# Mutating a nanobody against an archaeal VapC toxin

The target is a VapC family toxin of a type II toxin-antitoxin system, from a Nitrososphaerota archaeon.

Target sequence: MTSFVFDTGALSLFYADDERLRPLIDKIHGGGARGLLSSVTLCEFYYKTCQSLGRDVATLWSRQLGERMQVVGADLDLSLSAGMEKCRNNRLSLADSYALALSKRVGGILLTTDSELAKSKEARVRHFEV

Starting nanobody, numbered sequentially like the target: EVQLVESGGGLVQTGDSLRLSCAASGSASDVLFTAWFRQAPGKQRELVARVDPEGSTKYADFAKVRFTISRDTAKQTVYLQMSSLRPEDTAVYYCAVVKVFAFYWGQGTQVTVSS

The two are predicted to dock like this:
């Protein structure tokens, strides 16, 4: 079963009704794949949505993500792995470092809009141009 | 799927008023609110005002006194009445519909306020 890990940009594309994500989301909802995000990514999604669309939308959409996807907490092992990713590439944001670490942990495909993450040769990455 | 068409923009003088219109077509289901945003050159897009299906409104601080959002549900149209316009209101104004699972916006309408 395929695991898809979302960064903040990929979540934004989903909520923008981007057609490239529609088949992936259908697969997750149909039980043919897992959708995952780190709790750090969820925090970033919340505050960006709150700043742009308001607290009520941010709360609604963030709770939807918790119901429809697996939110993975920043436990010790994930935090050290994310720290190593940030150490190796200081241009990564903290949230992206956690997203990359999570994708490696689950052997999944990282869905991202970030061109810096797309350059990773050690992770399977699906980059969406924006 | 929602399509949005903004209109009513143009070139006006400081102190003038304008009324922007946003005509929506497509499904009205699951709408949380319809909103106006604006984007000045070199700046990020910012919320101006929003109205929900029950008529409740919210405004950005800069808009509270001078701008009024309203809607005509029979025509699926949302308006932004802008008064006492200033050069800093110069921007492209975008209409957006925010739904439970998505949001949509139009192409925008230019408002230019000369000194």

Every structure and outcome here is a computed prediction, with no binding measurement behind it.

## Contacts across the three CDRs

What happens with isoleucine in place of the nanobody's Arg50, which forms a salt bridge from CDR2 to target Asp56, and alanine in place of Val100, whose CDR3 backbone hydrogen-bonds to target Trp61 and Gln64? The pair is predicted to be strongly deleterious. No reliable binding pose emerges. Isoleucine cannot form the salt bridge, though either mutation could be responsible.

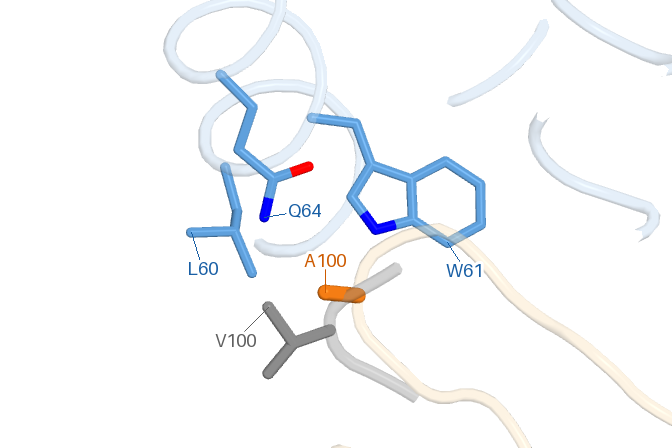
Alanine in place of Val100, overlaid on the parent's pose near target Leu60, Trp61 and Gln64, with the old side chain gray, the new one orange and target residues blue. In every panel, a dashed line is a polar contact in that particular model; some don't hold up in repeat predictions, and the text doesn't count them.

Leu32 in CDR1 rests against target Leu60, while Phe103 in CDR3 contacts target Tyr15, Ala16 and Trp61 and shares a backbone hydrogen bond with Tyr15. How do serine in place of Leu32 and leucine in place of Phe103 fare? This candidate is predicted to bind far more weakly. Its placement is uncertain, perhaps because two hydrophobic side chains shrink together.

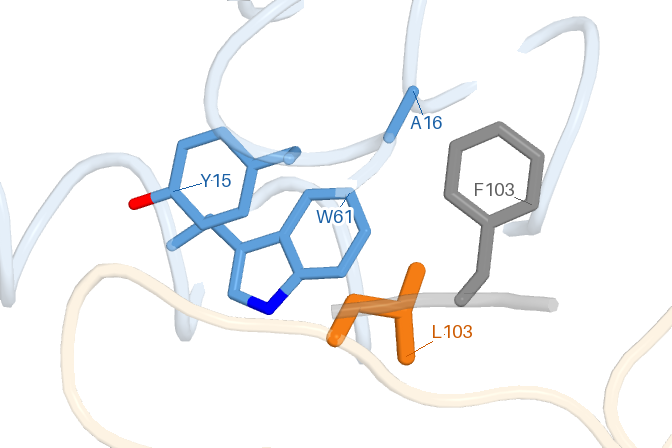
Leucine in place of Phe103, near target Tyr15, Ala16 and Trp61.

What about leucine in place of Phe101, which lies against target Gln64 and Arg68, with tryptophan in place of Tyr104, which touches and hydrogen-bonds to target Asp17? These CDR3 mutations are predicted to be highly deleterious. No convincing complex forms, and the loss of the tyrosine hydroxyl is one possible cause.

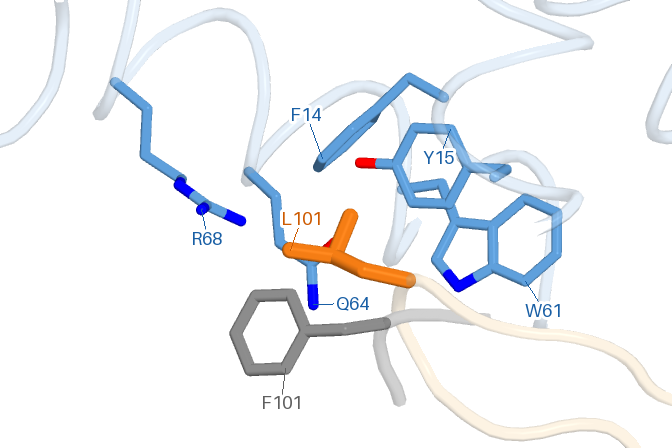
Leucine in place of Phe101, overlaid near target Tyr15, Gln64 and Arg68.

Phe33 in CDR1 presses against target Val57. What does leucine in place of Phe33 do alone? The nanobody is predicted to bind much more weakly. It has no dependable pose, suggesting that this contact needs the ring's size or shape as well as its hydrophobicity.

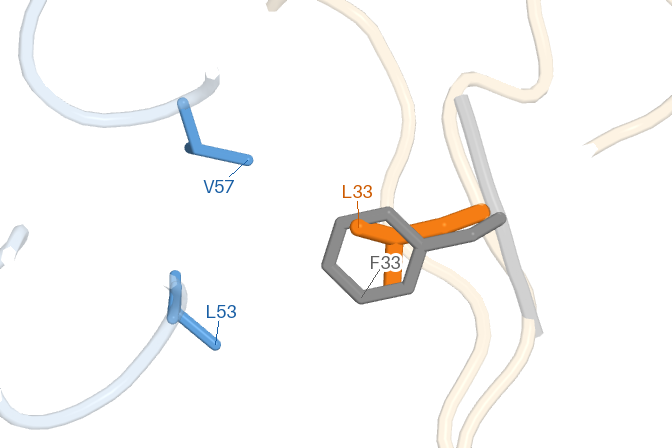
Leucine in place of Phe33, overlaid near target Leu53 and Val57.

Ala102 only brushes target Tyr15, Asp17 and Trp61. How does the nanobody respond to lysine in place of Ala102, plus tryptophan in place of Phe103, its contact with target Tyr15, Ala16 and Trp61? The effect is predicted to be strongly deleterious. The pose becomes unreliable, possibly because two larger neighbors crowd the loop.

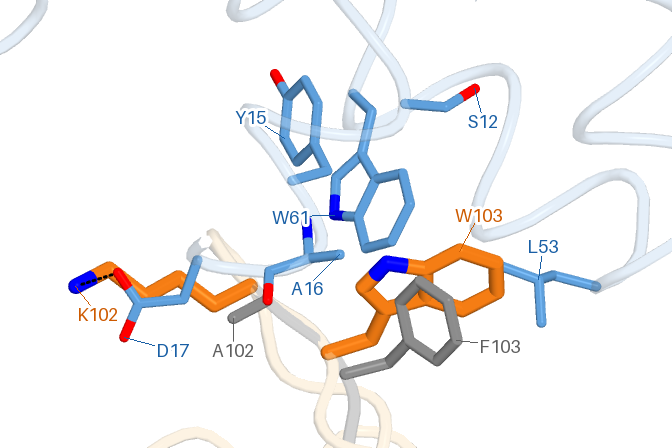
Lysine in place of Ala102 and tryptophan in place of Phe103, near target Tyr15, Asp17 and Trp61.

What follows from methionine in place of Phe33, against target Val57, and leucine in place of the lightly engaged Ala102? This candidate is predicted to bind far more weakly. It cannot be placed with confidence, which fits a need for the ring at 33, although Leu102 may contribute.

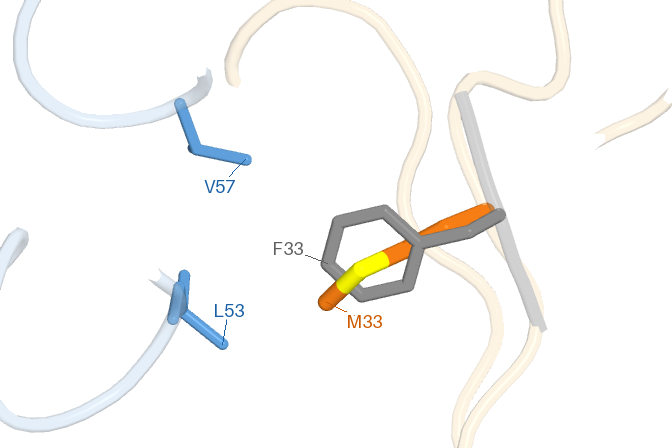
Methionine in place of Phe33, overlaid near target Leu53 and Val57.

## CDR3 along the target's helices

What does arginine in place of Phe101 do, where the ring meets target Gln64 and Arg68? It is predicted to be beneficial, and this candidate becomes the parent. Arg101 sits close to the target's Arg68, where like charges would ordinarily repel, so the contacts do not explain the gain.

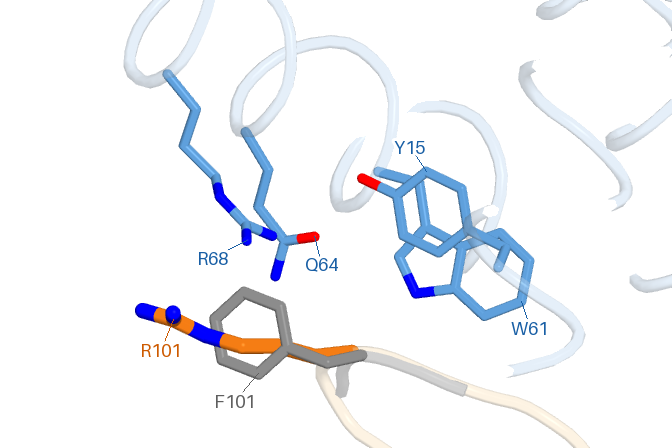
Arginine in place of Phe101, near target Trp61, Gln64 and Arg68.

Lys99 hydrogen-bonds through its backbone to target Trp61, and Tyr104 engages target Asp17. What comes of arginine in place of Lys99 and phenylalanine in place of Tyr104? The candidate is predicted to bind more weakly than the parent. Arg99 only grazes Trp61, and Phe104, lacking a hydroxyl, keeps no consistent target contact. Either lost hydrogen bond could account for the decline.

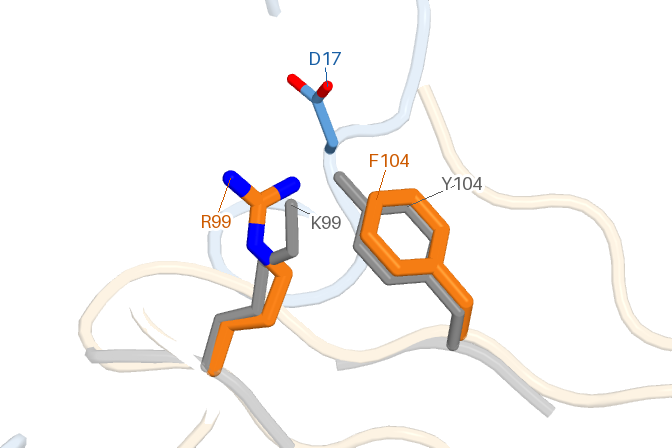
Arginine in place of Lys99 and phenylalanine in place of Tyr104, with target Asp17.

Val98 nestles against target Val57 and Trp61. How does leucine in place of Val98 work with threonine in place of Tyr104, the partner of target Asp17? Together they are predicted to be severely deleterious. No trustworthy pose results. Leucine may be too long for its space, or threonine too short to reach the aspartate.

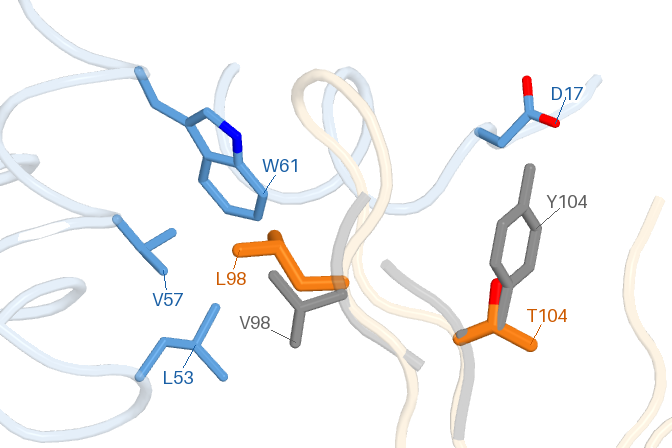
Leucine in place of Val98 and threonine in place of Tyr104, overlaid near target Asp17, Val57 and Trp61.

Now consider glutamate in place of Arg101, beside target Arg68, and phenylalanine in place of Ala102, which skims target Tyr15, Asp17 and Trp61. Which way does this go? The pair is predicted to be deleterious. Yet Glu101 forms a salt bridge with Arg68 and touches target Phe14, while Phe102 lies against Phe14, Tyr15 and Asp17. These appealing contacts leave the decline unexplained.

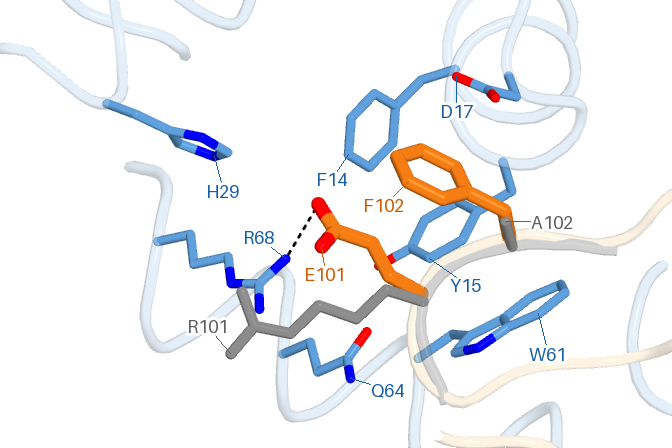
Glutamate in place of Arg101 and phenylalanine in place of Ala102, near target Phe14, Tyr15, Asp17 and Arg68.

Val98 and Phe103 both touch target Trp61, the first also meeting Val57 and the second Tyr15 and Ala16. What is the effect of tryptophan in place of Val98 and serine in place of Phe103? The nanobody is predicted to bind much more weakly. Its pose is unresolved, plausibly from overfilling one site while emptying the other.

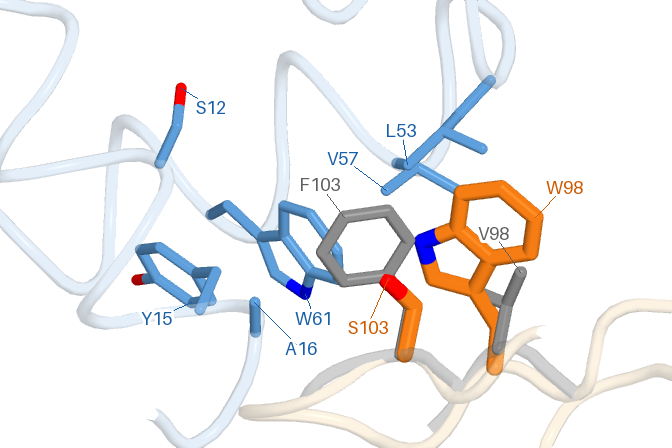
Tryptophan in place of Val98 and serine in place of Phe103, overlaid near target Tyr15, Val57 and Trp61.

And leucine in place of Val98 by itself, against target Val57 and Trp61? This is predicted to be strongly deleterious. One extra carbon and a shifted branch point leave no reliable pose, suggesting a snug fit around the valine.

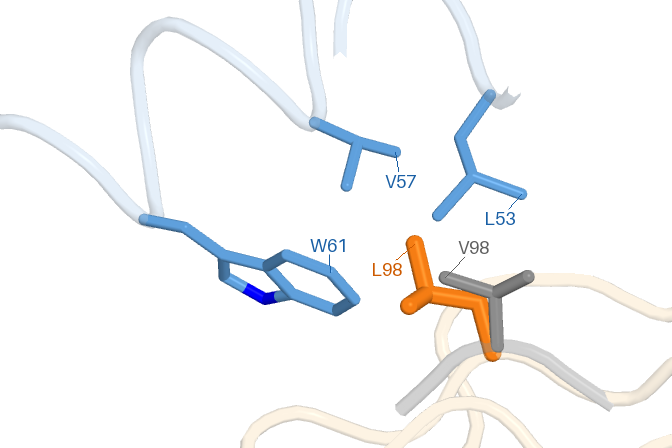
Leucine in place of Val98, overlaid near target Leu53, Val57 and Trp61.

## Around the target's Leu53 and Asp56

What does valine in place of Arg50, the salt-bridge partner of target Asp56, do alone? The candidate is predicted to bind far more weakly. As with the earlier candidate carrying isoleucine here, no credible pose appears. This parent seems to need arginine's charge or reach.

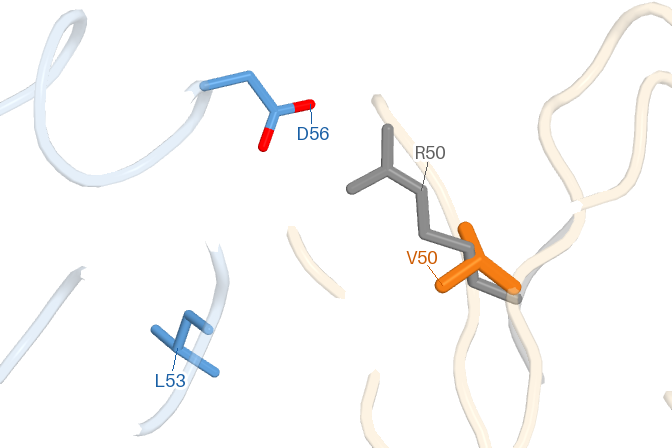
Valine in place of Arg50, overlaid near target Leu53 and Asp56.

How does threonine in place of Phe33 fare against target Val57? It is predicted to be highly deleterious. The complex is again poorly defined, and like leucine and methionine, threonine probably cannot replace the ring's broad surface.

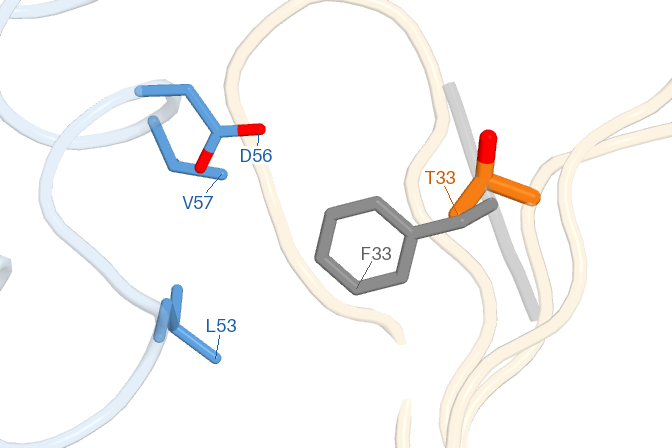
Threonine in place of Phe33, overlaid near target Leu53, Asp56 and Val57.

Val31 in CDR1 has no stable target contact, whereas Phe103 meets target Tyr15, Ala16 and Trp61. What happens with threonine in place of Val31 and isoleucine in place of Phe103? This candidate is predicted to bind far more tightly and becomes the parent, keeping Arg101. Ile103 retains the backbone hydrogen bond with Tyr15 and now fits against target Leu53 and Trp61. Thr31 makes no lasting contact, and the nanobody's Leu32 leaves target Leu60. Isoleucine's branched shape may suit this hydrophobic patch, but neither mutation is tested alone.

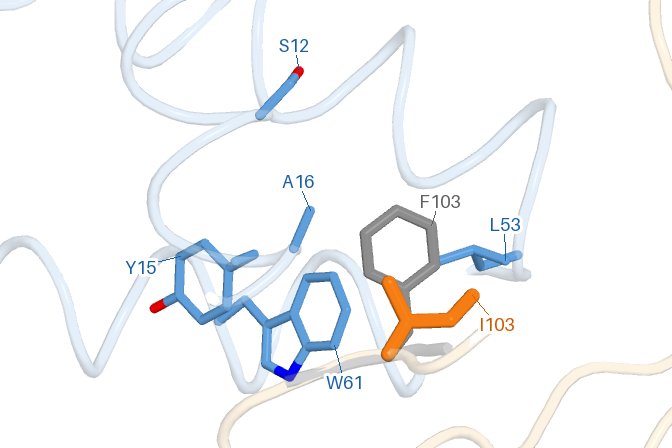
Isoleucine in place of Phe103, near target Tyr15, Leu53 and Trp61.

## Beside the target's Arg68 and Asp17

Arg101 still lies near the target's positively charged Arg68. What does leucine in place of Arg101 bring? It is predicted to be strongly deleterious. Leu101 makes only glancing contact with target Tyr15, Trp61, Gln64 and Arg68, and a new salt bridge between the nanobody's Glu1 and target Arg22 does not compensate. Removing the like charge is evidently no remedy.

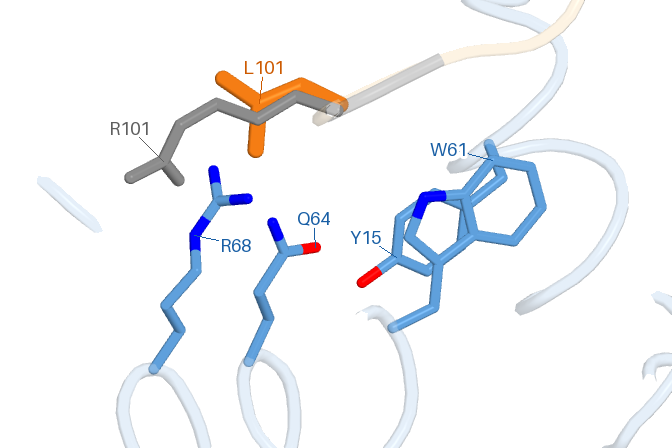
Leucine in place of Arg101, near target Tyr15, Trp61, Gln64 and Arg68.

What about lysine in place of Arg101, next to target Arg68, with leucine in place of Tyr104, which hydrogen-bonds to target Asp17? The nanobody is predicted to bind much more weakly. Lys101 scarcely meets target Tyr15, Trp61, Gln64 and Arg68, and Leu104 holds no steady contact. Arginine's flat guanidinium group may matter beyond its charge, or losing the tyrosine may explain the result.

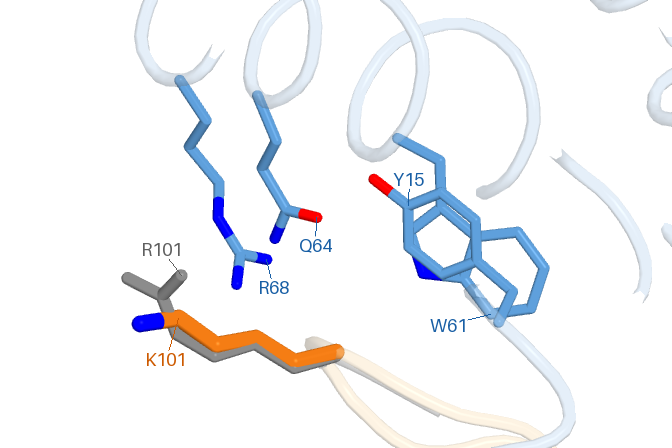
Lysine in place of Arg101, near target Tyr15, Trp61, Gln64 and Arg68.

## What the target wants from a binder

The best design carries Thr31, Arg101 and Ile103. It is predicted to bind far more tightly than the starting nanobody, with a confidently modelled interface.

Final sequence: EVQLVESGGGLVQTGDSLRLSCAASGSASDTLFTAWFRQAPGKQRELVARVDPEGSTKYADFAKVRFTISRDTAKQTVYLQMSSLRPEDTAVYYCAVVKVRAIYWGQGTQVTVSS

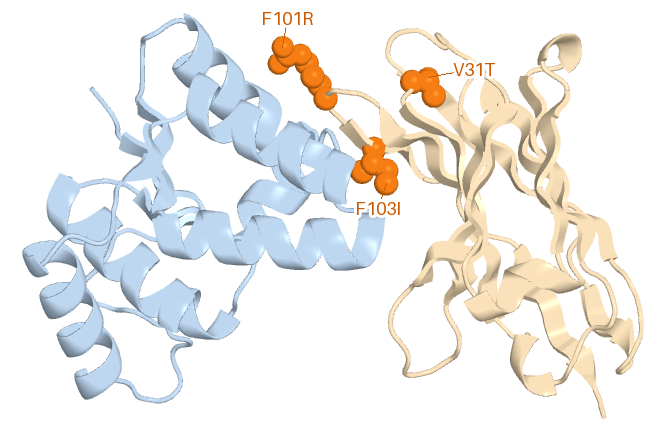
The final complex, with the target pale blue, the nanobody pale orange and the side chains that differ from the start as orange spheres.

The predictions favor closely fitted hydrophobic side chains on the target's Leu53, Val57 and Trp61. The nanobody supplies an aromatic ring at 33, a compact valine at 98, isoleucine at 103 (favored together with Thr31) and the framework's Phe37, which rests on Leu53. CDR3 adds backbone hydrogen bonds from Lys99 to target Trp61, from Val100 to Trp61 and Gln64, and from Ile103 to Tyr15.

Among polar residues, the predictions favor arginine at 101 despite the nearby target Arg68, and tyrosine at 104 facing target Asp17, although that tyrosine is only replaced alongside other mutations. They also favor keeping Arg50, even though its salt bridge is not among the final design's contacts.

They argue against smaller nonaromatic residues at 33, larger ones at 98, short hydrophobic ones at 50 and leucine at 101. Every candidate that enlarges Ala102 also falls behind, though always with a second mutation. An added salt bridge or extra contact is not enough by itself to expect tighter binding.